User: The target is a plasmid stabilization system protein from unclassified Bacteroidales.

Target sequence: MVIVWTAFANKSLNIIKEFYAETAGTKKAHEIERIIIRSVDILVRSPKIAPVEPFSQNVAQTFRALVVMRKFKIFYFTDDENDRVYIAYVWDCRRNPEILIKNIRKYYDK

Starting nanobody, numbered sequentially along the chain: QVQLQESGGGLVQPGGSLRLSCAASGSIFDSLIMGWYRQDPGKGRELVALINSVGIAAYAGSVKGRFTISRDNAKNTVYLEMSSLKPEDTAVYYCNAGRRDGGRVYNEFWGQGTQVTVSS

The two are predicted to dock like this:
């Protein structure tokens, strides 16, 4: 499988990085970013490691999520025909979950 | 280049436990996806467990809840803790290491294998 980061996934990661740079310093922000980026590499060999997220019933794509450091979810979906895994959204689990679904529909539902 | 050496295989009774170890050589261990595969005679190798560089693990359904993969980056070693062993776990177990090389190619390295036999 080839890992592809969507534009929105990159944006969401940058928002998290900026938050940590302001609240915990640049060194911590780079550490968090590195961990998140490295977390998805297992999807090359095990793209269906995570179960299907229940909210997938209500949106166009079938989303799965890796849980990272007990506080982030990395939402992704697979395209088996093209041998690709799309990293779609890096989510801070402390945020309002209504925002999660709203943004999923905005960026991944036509 | 990565070289892998497995150890810890042997004969065990059903319900027993074993711990496999795989020592890796080379300075790139911290960037590798490490794994265990197993093979019955006359069959292909099947995935048992994977662990990436940040400790996220994946398991085959047949071993989930019974086997635990872990890694010690300071010792360049990956472990497979096997518990509640069954006769169907009898196989040669291979250590595997791999990483993506800049894009499309996934480079893999294999150990020589260690025999696990579960027999009453």
């Amino acid at each position: 499988m080839v890992i592809v980061w969507t534009a929105f996934a990159n944006k969401s990661l940058n928002i998290i990085k900026e938050f940590y740079a302001e609240t915990a310093g640049t060194k911590k922000a780079h550490e968090i970013e590195r961990i998140i980026i490295r977390s998805v590499d297992i999807l090359v060999r095990s793209p269906k490691i995570a179960p299907v997220e229940p909210f997938s019933q209500n949106v166009a794509q079938t989303f799965r999520a890796l849980v990272v450091m007990r506080k982030f979810k990395i939402f992704y979906f697979t395209d088996d025909e093209n041998d690709r895994v799309y990293i779609a959204y890096v989510w801070d689990c402390r945020r309002n979950p209504e925002i999660l679904i709203k943004n999923i529909r905005k960026y991944y539902d036509k | 280049q990565v070289q892998l050496q497995e150890s810890g295989g042997g004969l065990v009774q059903p319900g027993g436990s074993l711990r496999l170890s795989c020592a890796a050589s080379g300075s790139i261990f911290d960037s590798l996806i490490m794994g265990w595969y197993r093979q019955d005679p006359g069959k292909g190798r099947e995935l048992v467990a994977l662990i990436n560089s940040v400790g996220i693990a994946a398991y085959a359904g047949s071993v989930k809840g019974r086997f635990t993969i872990s890694r010690d980056n300071a010792k360049n070693t990956v472990y497979l803790e096997m518990s509640s062993l069954k006769p169907e776990d009898t196989a040669v177990y291979y250590c595997n290491a791999g990483r993506r090389d800049g894009g499309r190619v996934y480079n893999e390295f294999w150990g020589q294998g260690t025999q696990v036999t579960v027999s009453s």

Model: All structures and binding changes here are computed predictions, and none is confirmed by measurement.

User: The first mutant is I56Y, in the nanobody's CDR2, where isoleucine rests against the target's S39 and I42. What happens?

Model: The predicted effect is strongly negative. The calculation cannot place this mutant reliably, so its contacts are unknown. Tyrosine is longer and more polar than isoleucine and may not fit the same space.

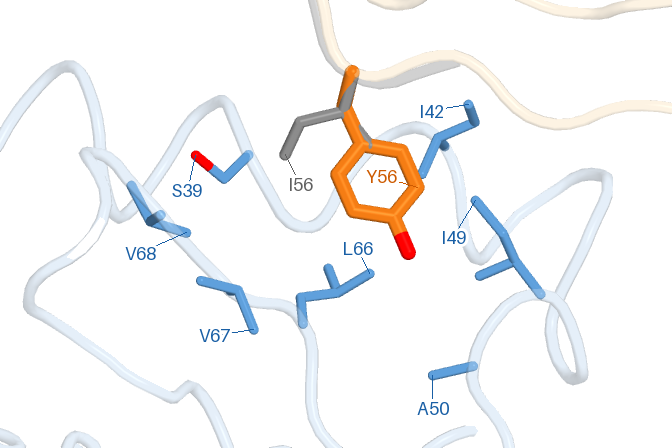
I56Y overlaid on the parent's pose near target S39, I42 and L66, with the old side chain gray, the new one orange and target residues blue. The close-ups each come from a single predicted structure, whose polar contacts are dashed; a bond that most other predictions lack is treated as absent in the text.

User: What about A58R? This CDR2 alanine sits against the target's I49.

Model: It is predicted to weaken binding greatly, and no dependable pose emerges. A long, charged side chain is probably hard to accommodate where a methyl group meets a hydrophobic neighbor.

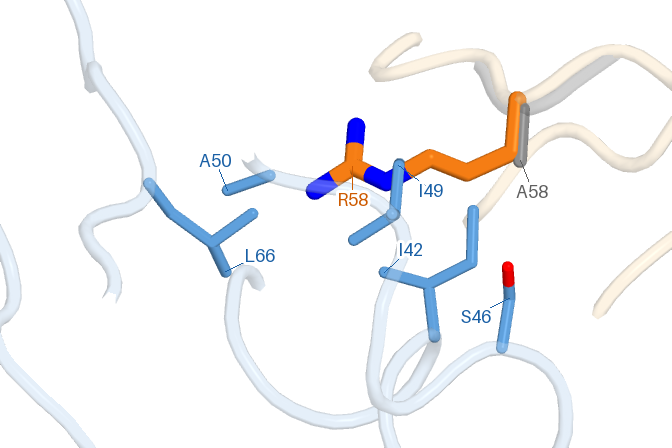
A58R overlaid on the parent's pose, with target I42, S46 and I49.

User: N52 in CDR2 hydrogen-bonds to the target's D41 and the backbone of S39, and lies against D41 and I42. How does N52T fare?

Model: It is expected to be a weaker binder, with an uncertain pose. Threonine is polar too, but its shorter, branched side chain may not reach the partners available to the asparagine amide.

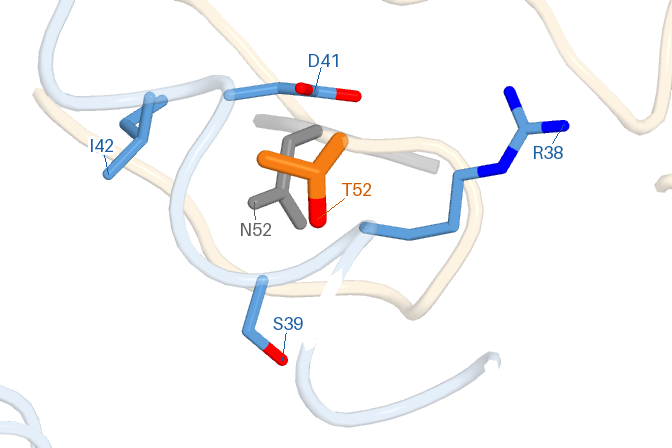
N52T beside target S39, D41 and I42.

User: In CDR1, D30 makes a hydrogen bond through its backbone to the target's R38. What does D30F do?

Model: The calculation disfavors it and gives no trustworthy pose. Phenylalanine keeps the same backbone atoms, so that bond alone does not explain the result.

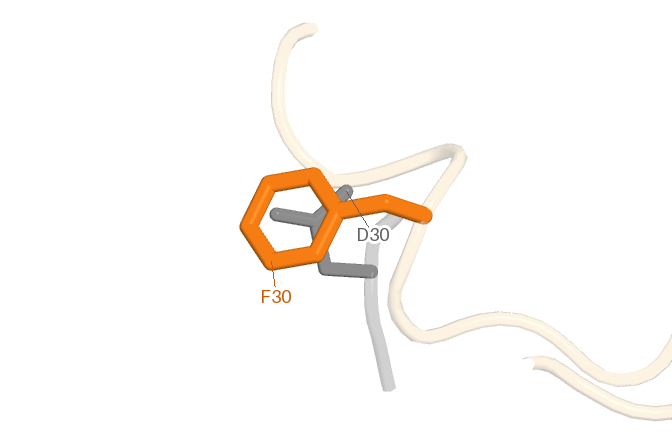
D30F, with no target residue close enough to be drawn.

User: Suppose the alanine against the target's I49 becomes valine, A58V?

Model: The predicted effect is negative by a wide margin, and the binding arrangement is unresolved. Valine is hydrophobic and only modestly larger, so its result alongside arginine's suggests that space is the main constraint.

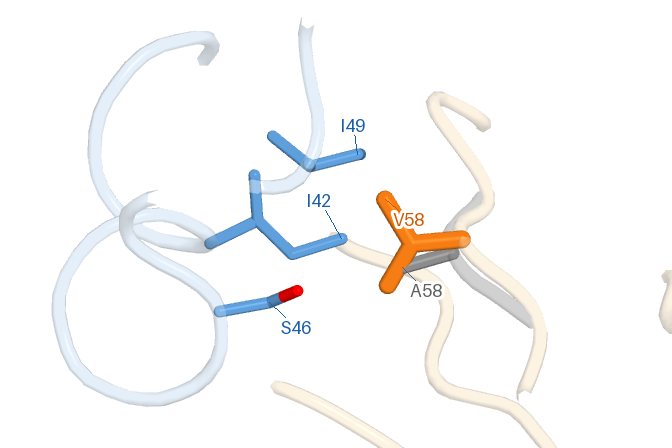
A58V overlaid on the parent's pose, with target I42, S46 and I49.

User: Next is I33Y in CDR1, where the isoleucine leans on the target's D41.

Model: This is predicted to weaken binding. With no reliable pose, the reason is tentative: a hydroxyl could in principle bond to aspartate, but the ring carrying it may be too bulky here.

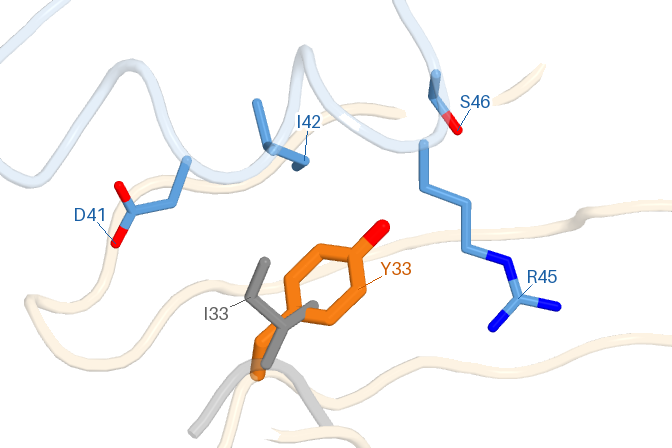
I33Y near target D41, I42 and R45.

User: S53 in CDR2 only grazes the target's R38 and D41. What about S53T?

Model: It is strongly disfavored by the calculation, which settles on no clear pose. Such light contacts do not account for so large an effect, though the added methyl might disturb the loop's shape.

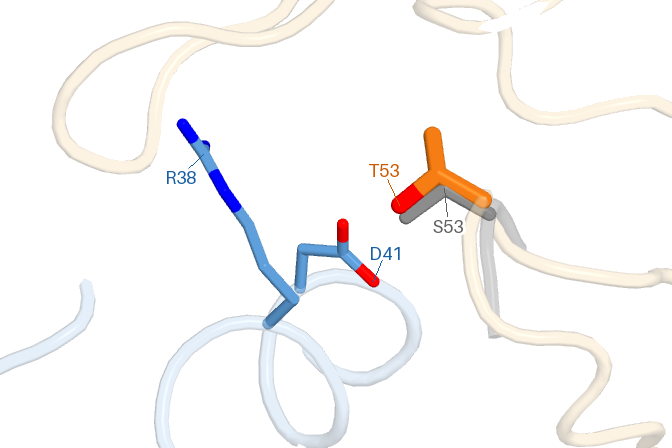
S53T beside target R38 and D41.

User: And D30Y, at the residue whose backbone bonds to the target's R38?

Model: A weaker binder is expected, and its placement is doubtful. Both aromatic replacements lose ground, perhaps because the loop prefers a small or acidic residue here.

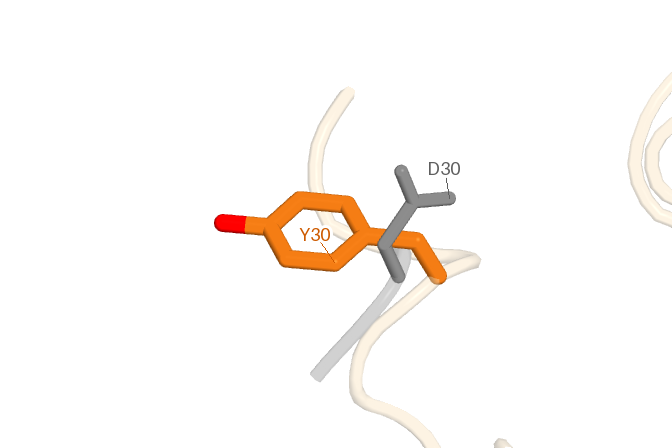
D30Y, with no target residue near enough to show.

User: V105 in CDR3 has no consistent contact with the target. What does V105K do?

Model: The predicted effect is positive, and this mutant becomes the parent. Lysine makes no lasting contact either, so the interface does not explain the gain. It may suit an exposed position better than valine or shift the loop's conformation.

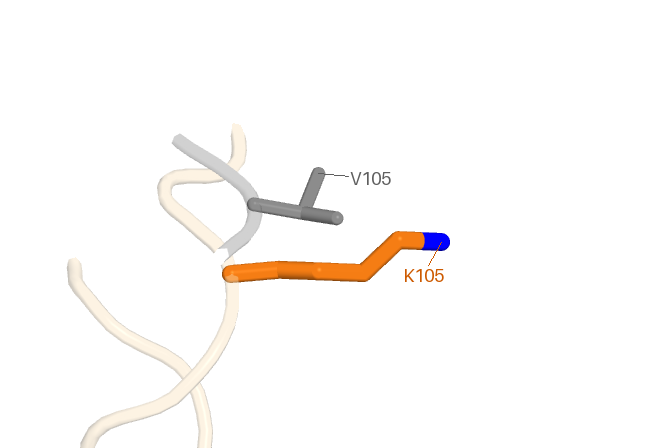
V105K, with no target residue within drawing range.

User: How does I56Y fare in this parent, where the isoleucine touches the target's S39, I42 and L66?

Model: It is again predicted to weaken binding sharply, with no credible pose. The same result in both backgrounds suggests that this largely hydrophobic patch suits a compact aliphatic side chain.

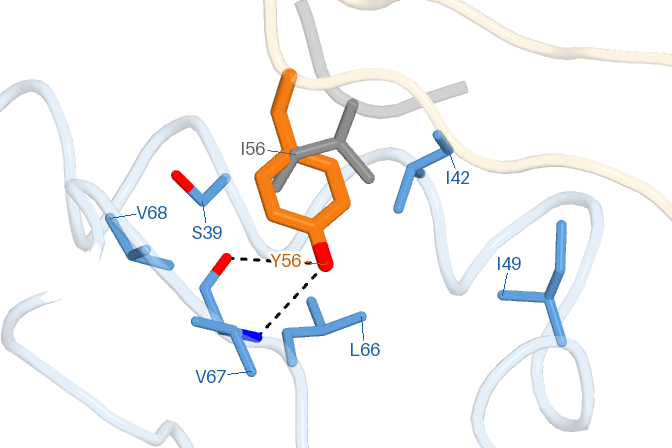
I56Y near target S39, I42 and L66.

User: L50 in CDR2 nestles against the target's I42 and R45. What happens with L50F?

Model: This mutant is expected to be a much weaker binder, and its position on the target is uncertain. Phenylalanine preserves the hydrophobic character, so its broad, rigid shape is the likelier difficulty.

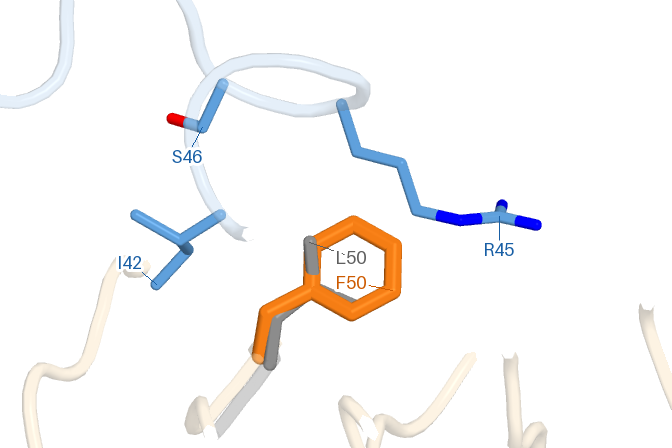
L50F beside target I42, R45 and S46.

User: R100 in CDR3 just brushes the target's M1, V2 and V44. What about R100K?

Model: The predicted effect is neutral, so the parent stays. Lysine settles against the target's V44 and keeps the positive charge, but that contact apparently adds little.

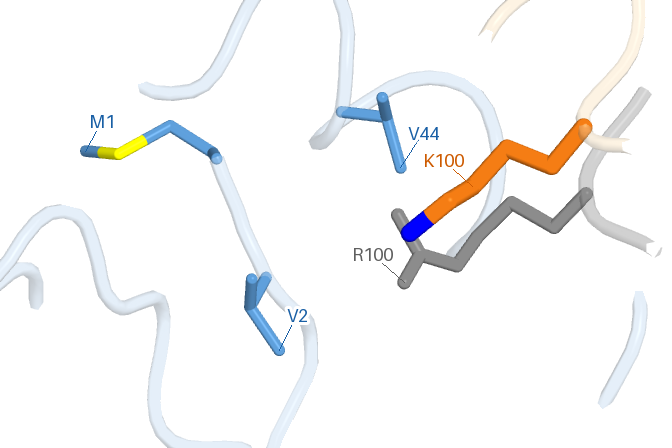
R100K near target M1, V2 and V44.

User: G98, also in CDR3, makes no regular contact with the target. What does G98L do?

Model: It is predicted to strengthen binding and is carried forward with V105K. Leucine lies against the target's R45, which the nanobody's Y106 no longer touches. The nanobody's R104 now meets the target's V2, but also approaches the target's R84, a potentially repulsive pairing. The gain probably comes from leucine covering the nonpolar stretch of the R45 side chain, which glycine cannot do.

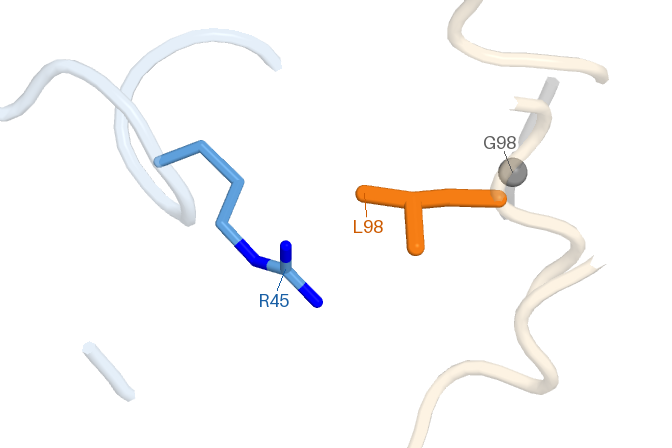
G98L beside target R45.

User: What if that leucine against the target's R45 becomes histidine, L98H?

Model: The calculation strongly disfavors it. Histidine still touches the target's R45, but the nanobody's R104 leaves the target's V2 and R84, and its Y106 loses the target's V44. Contact with the arginine is evidently not enough, and a polar ring may support CDR3 less well than leucine does.

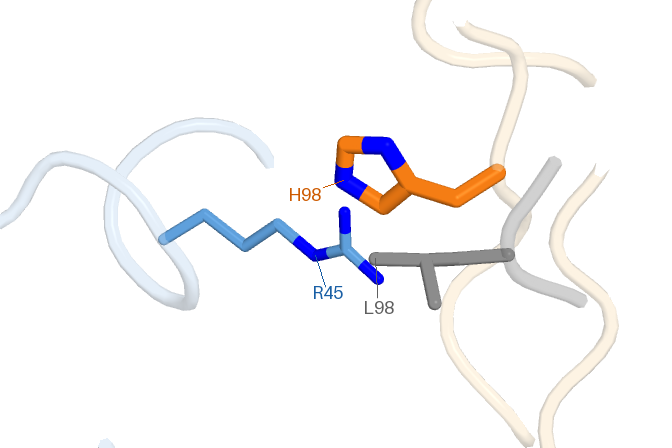
L98H beside target R45.

User: Next is A58M, replacing the alanine that touches the target's I49.

Model: The predicted effect is heavily negative, without a dependable pose. Even a flexible, unbranched hydrophobic chain seems to need more room than this site offers.

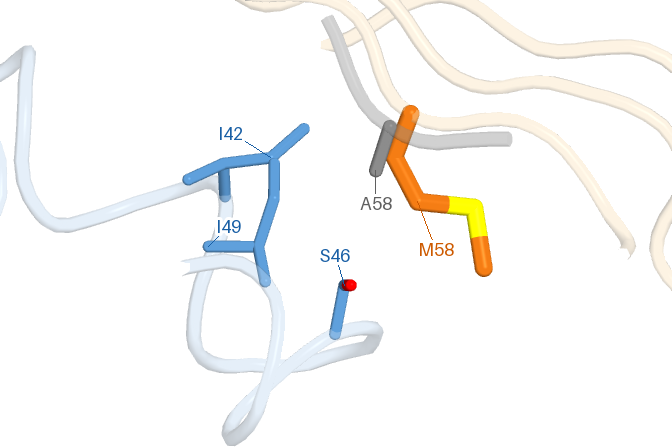
A58M near target I42, S46 and I49.

User: And L50F in the parent carrying G98L, where L50 still meets the target's I42 and R45?

Model: It is expected to be a weaker binder. The ring keeps contact with the target's R45 but loses I42. The nanobody's N96 gains a hydrogen bond to the target's R45 and its Y106 reaches the target's D41, while its R104 leaves the target's V2 and R84. The ring appears to force a rearrangement whose new contacts do not repay the lost fit.

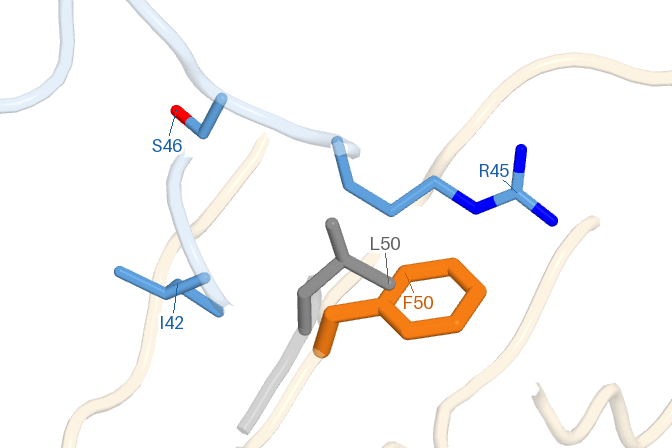
L50F with target I42, R45 and S46.

User: E108 in CDR3 forms a salt bridge with the target's R45. What does E108D do?

Model: The calculation favors it, making this the new parent. Aspartate keeps the salt bridge. In CDR1, L32 now touches the target's D41, and I33 extends its contacts to the target's I42 and R45, although the nanobody's N52 loses its hydrogen bond to the target's D41. The shorter acid may let the nanobody sit closer against the helix.

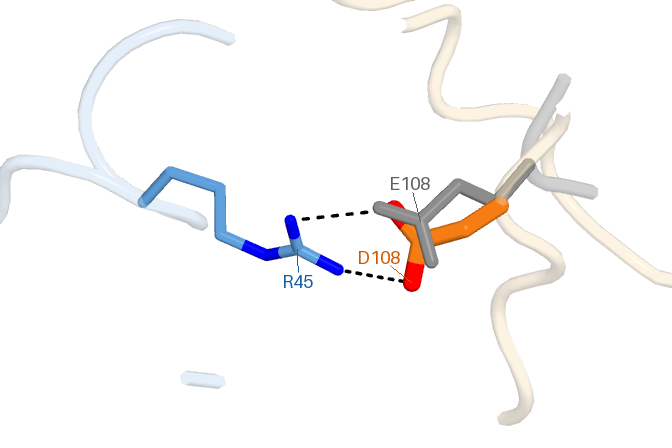
E108D beside target R45.

User: A58 now touches both I42 and I49 of the target. How does A58Y fare?

Model: It is predicted to weaken binding severely, and no convincing pose is found. Arginine, valine, methionine and tyrosine differ widely in chemistry but all exceed alanine in size, which points to crowding.

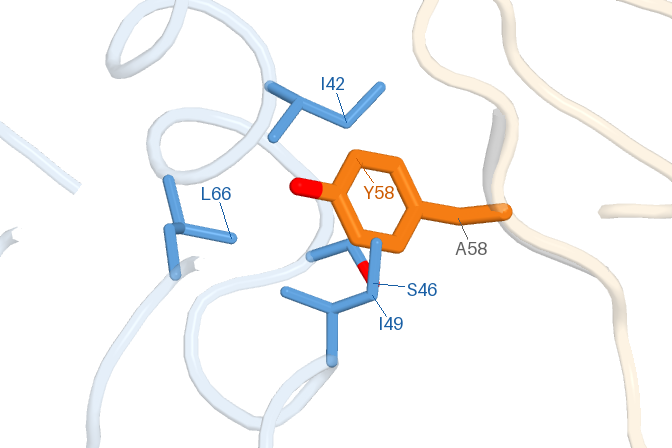
A58Y overlaid on the parent's pose, with target I42, I49 and L66.

User: In this parent, R100 has no persistent target contact. What about R100I?

Model: Predicted binding is essentially unchanged, and the parent is retained. Isoleucine rests on the target's V44. The nanobody gains hydrogen bonds from the D30 backbone to the target's R38, from N52 to the target's D41, and between the backbones of G103 and the target's I3. However, its L32 loses the target's D41, and its I33 loses the target's I42 and R45. These gains and losses seem to cancel.

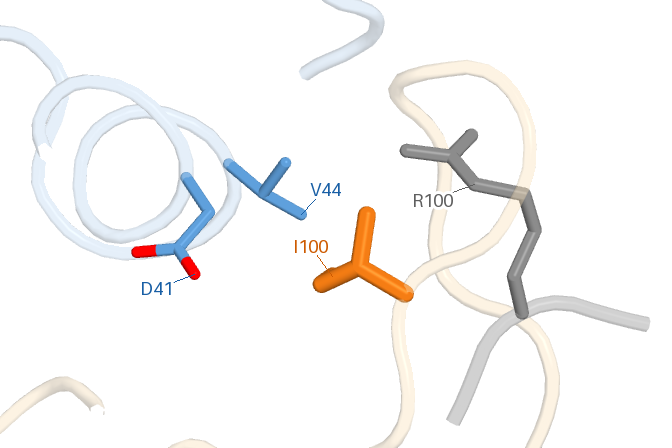
R100I near target D41 and V44.

User: Which design is best overall, and what does this target want from a binder?

Model: The best design combines G98L, V105K and E108D. It is expected to be a much stronger binder than the starting nanobody, and its interface is predicted with confidence.

Final sequence: QVQLQESGGGLVQPGGSLRLSCAASGSIFDSLIMGWYRQDPGKGRELVALINSVGIAAYAGSVKGRFTISRDNAKNTVYLEMSSLKPEDTAVYYCNALRRDGGRKYNDFWGQGTQVTVSS

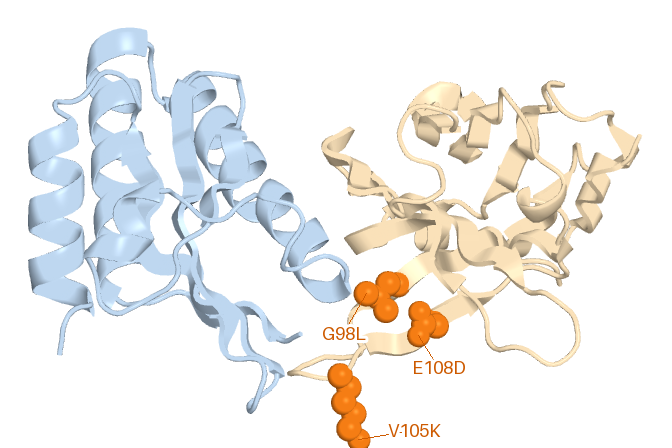
The final complex, with the target pale blue, the nanobody pale orange and the side chains that differ from the start as orange spheres.

The predictions favor a close fit along the target's helix from I35 to R45. The target's R45 is a focal point: the nanobody offers it a salt bridge from D108, a hydrogen bond from framework Y37, and nonpolar contact from I33, L50 and L98. Aspartate is preferred to glutamate at 108, and leucine to glycine or histidine at 98.

Around the target's I42, the calculation favors the nanobody's aliphatic I33, L50 and I56, with a small alanine at 58 that also meets the target's I49. Asparagine is preferred to threonine at 52, where it bonds to the backbone of the target's R38 and S39. The nanobody's V54 covers the target's I35, R38 and S39, its L32 meets D41, and its Y106 meets V44, though no substitution tests these positions.

Away from that core, lysine is favored over valine at nanobody position 105 despite making no steady contact, and position 100 accepts arginine, lysine or isoleucine about equally. The predictions argue against aromatic replacements at 30, 33, 50 and 56, threonine at 53, and anything larger than alanine at 58.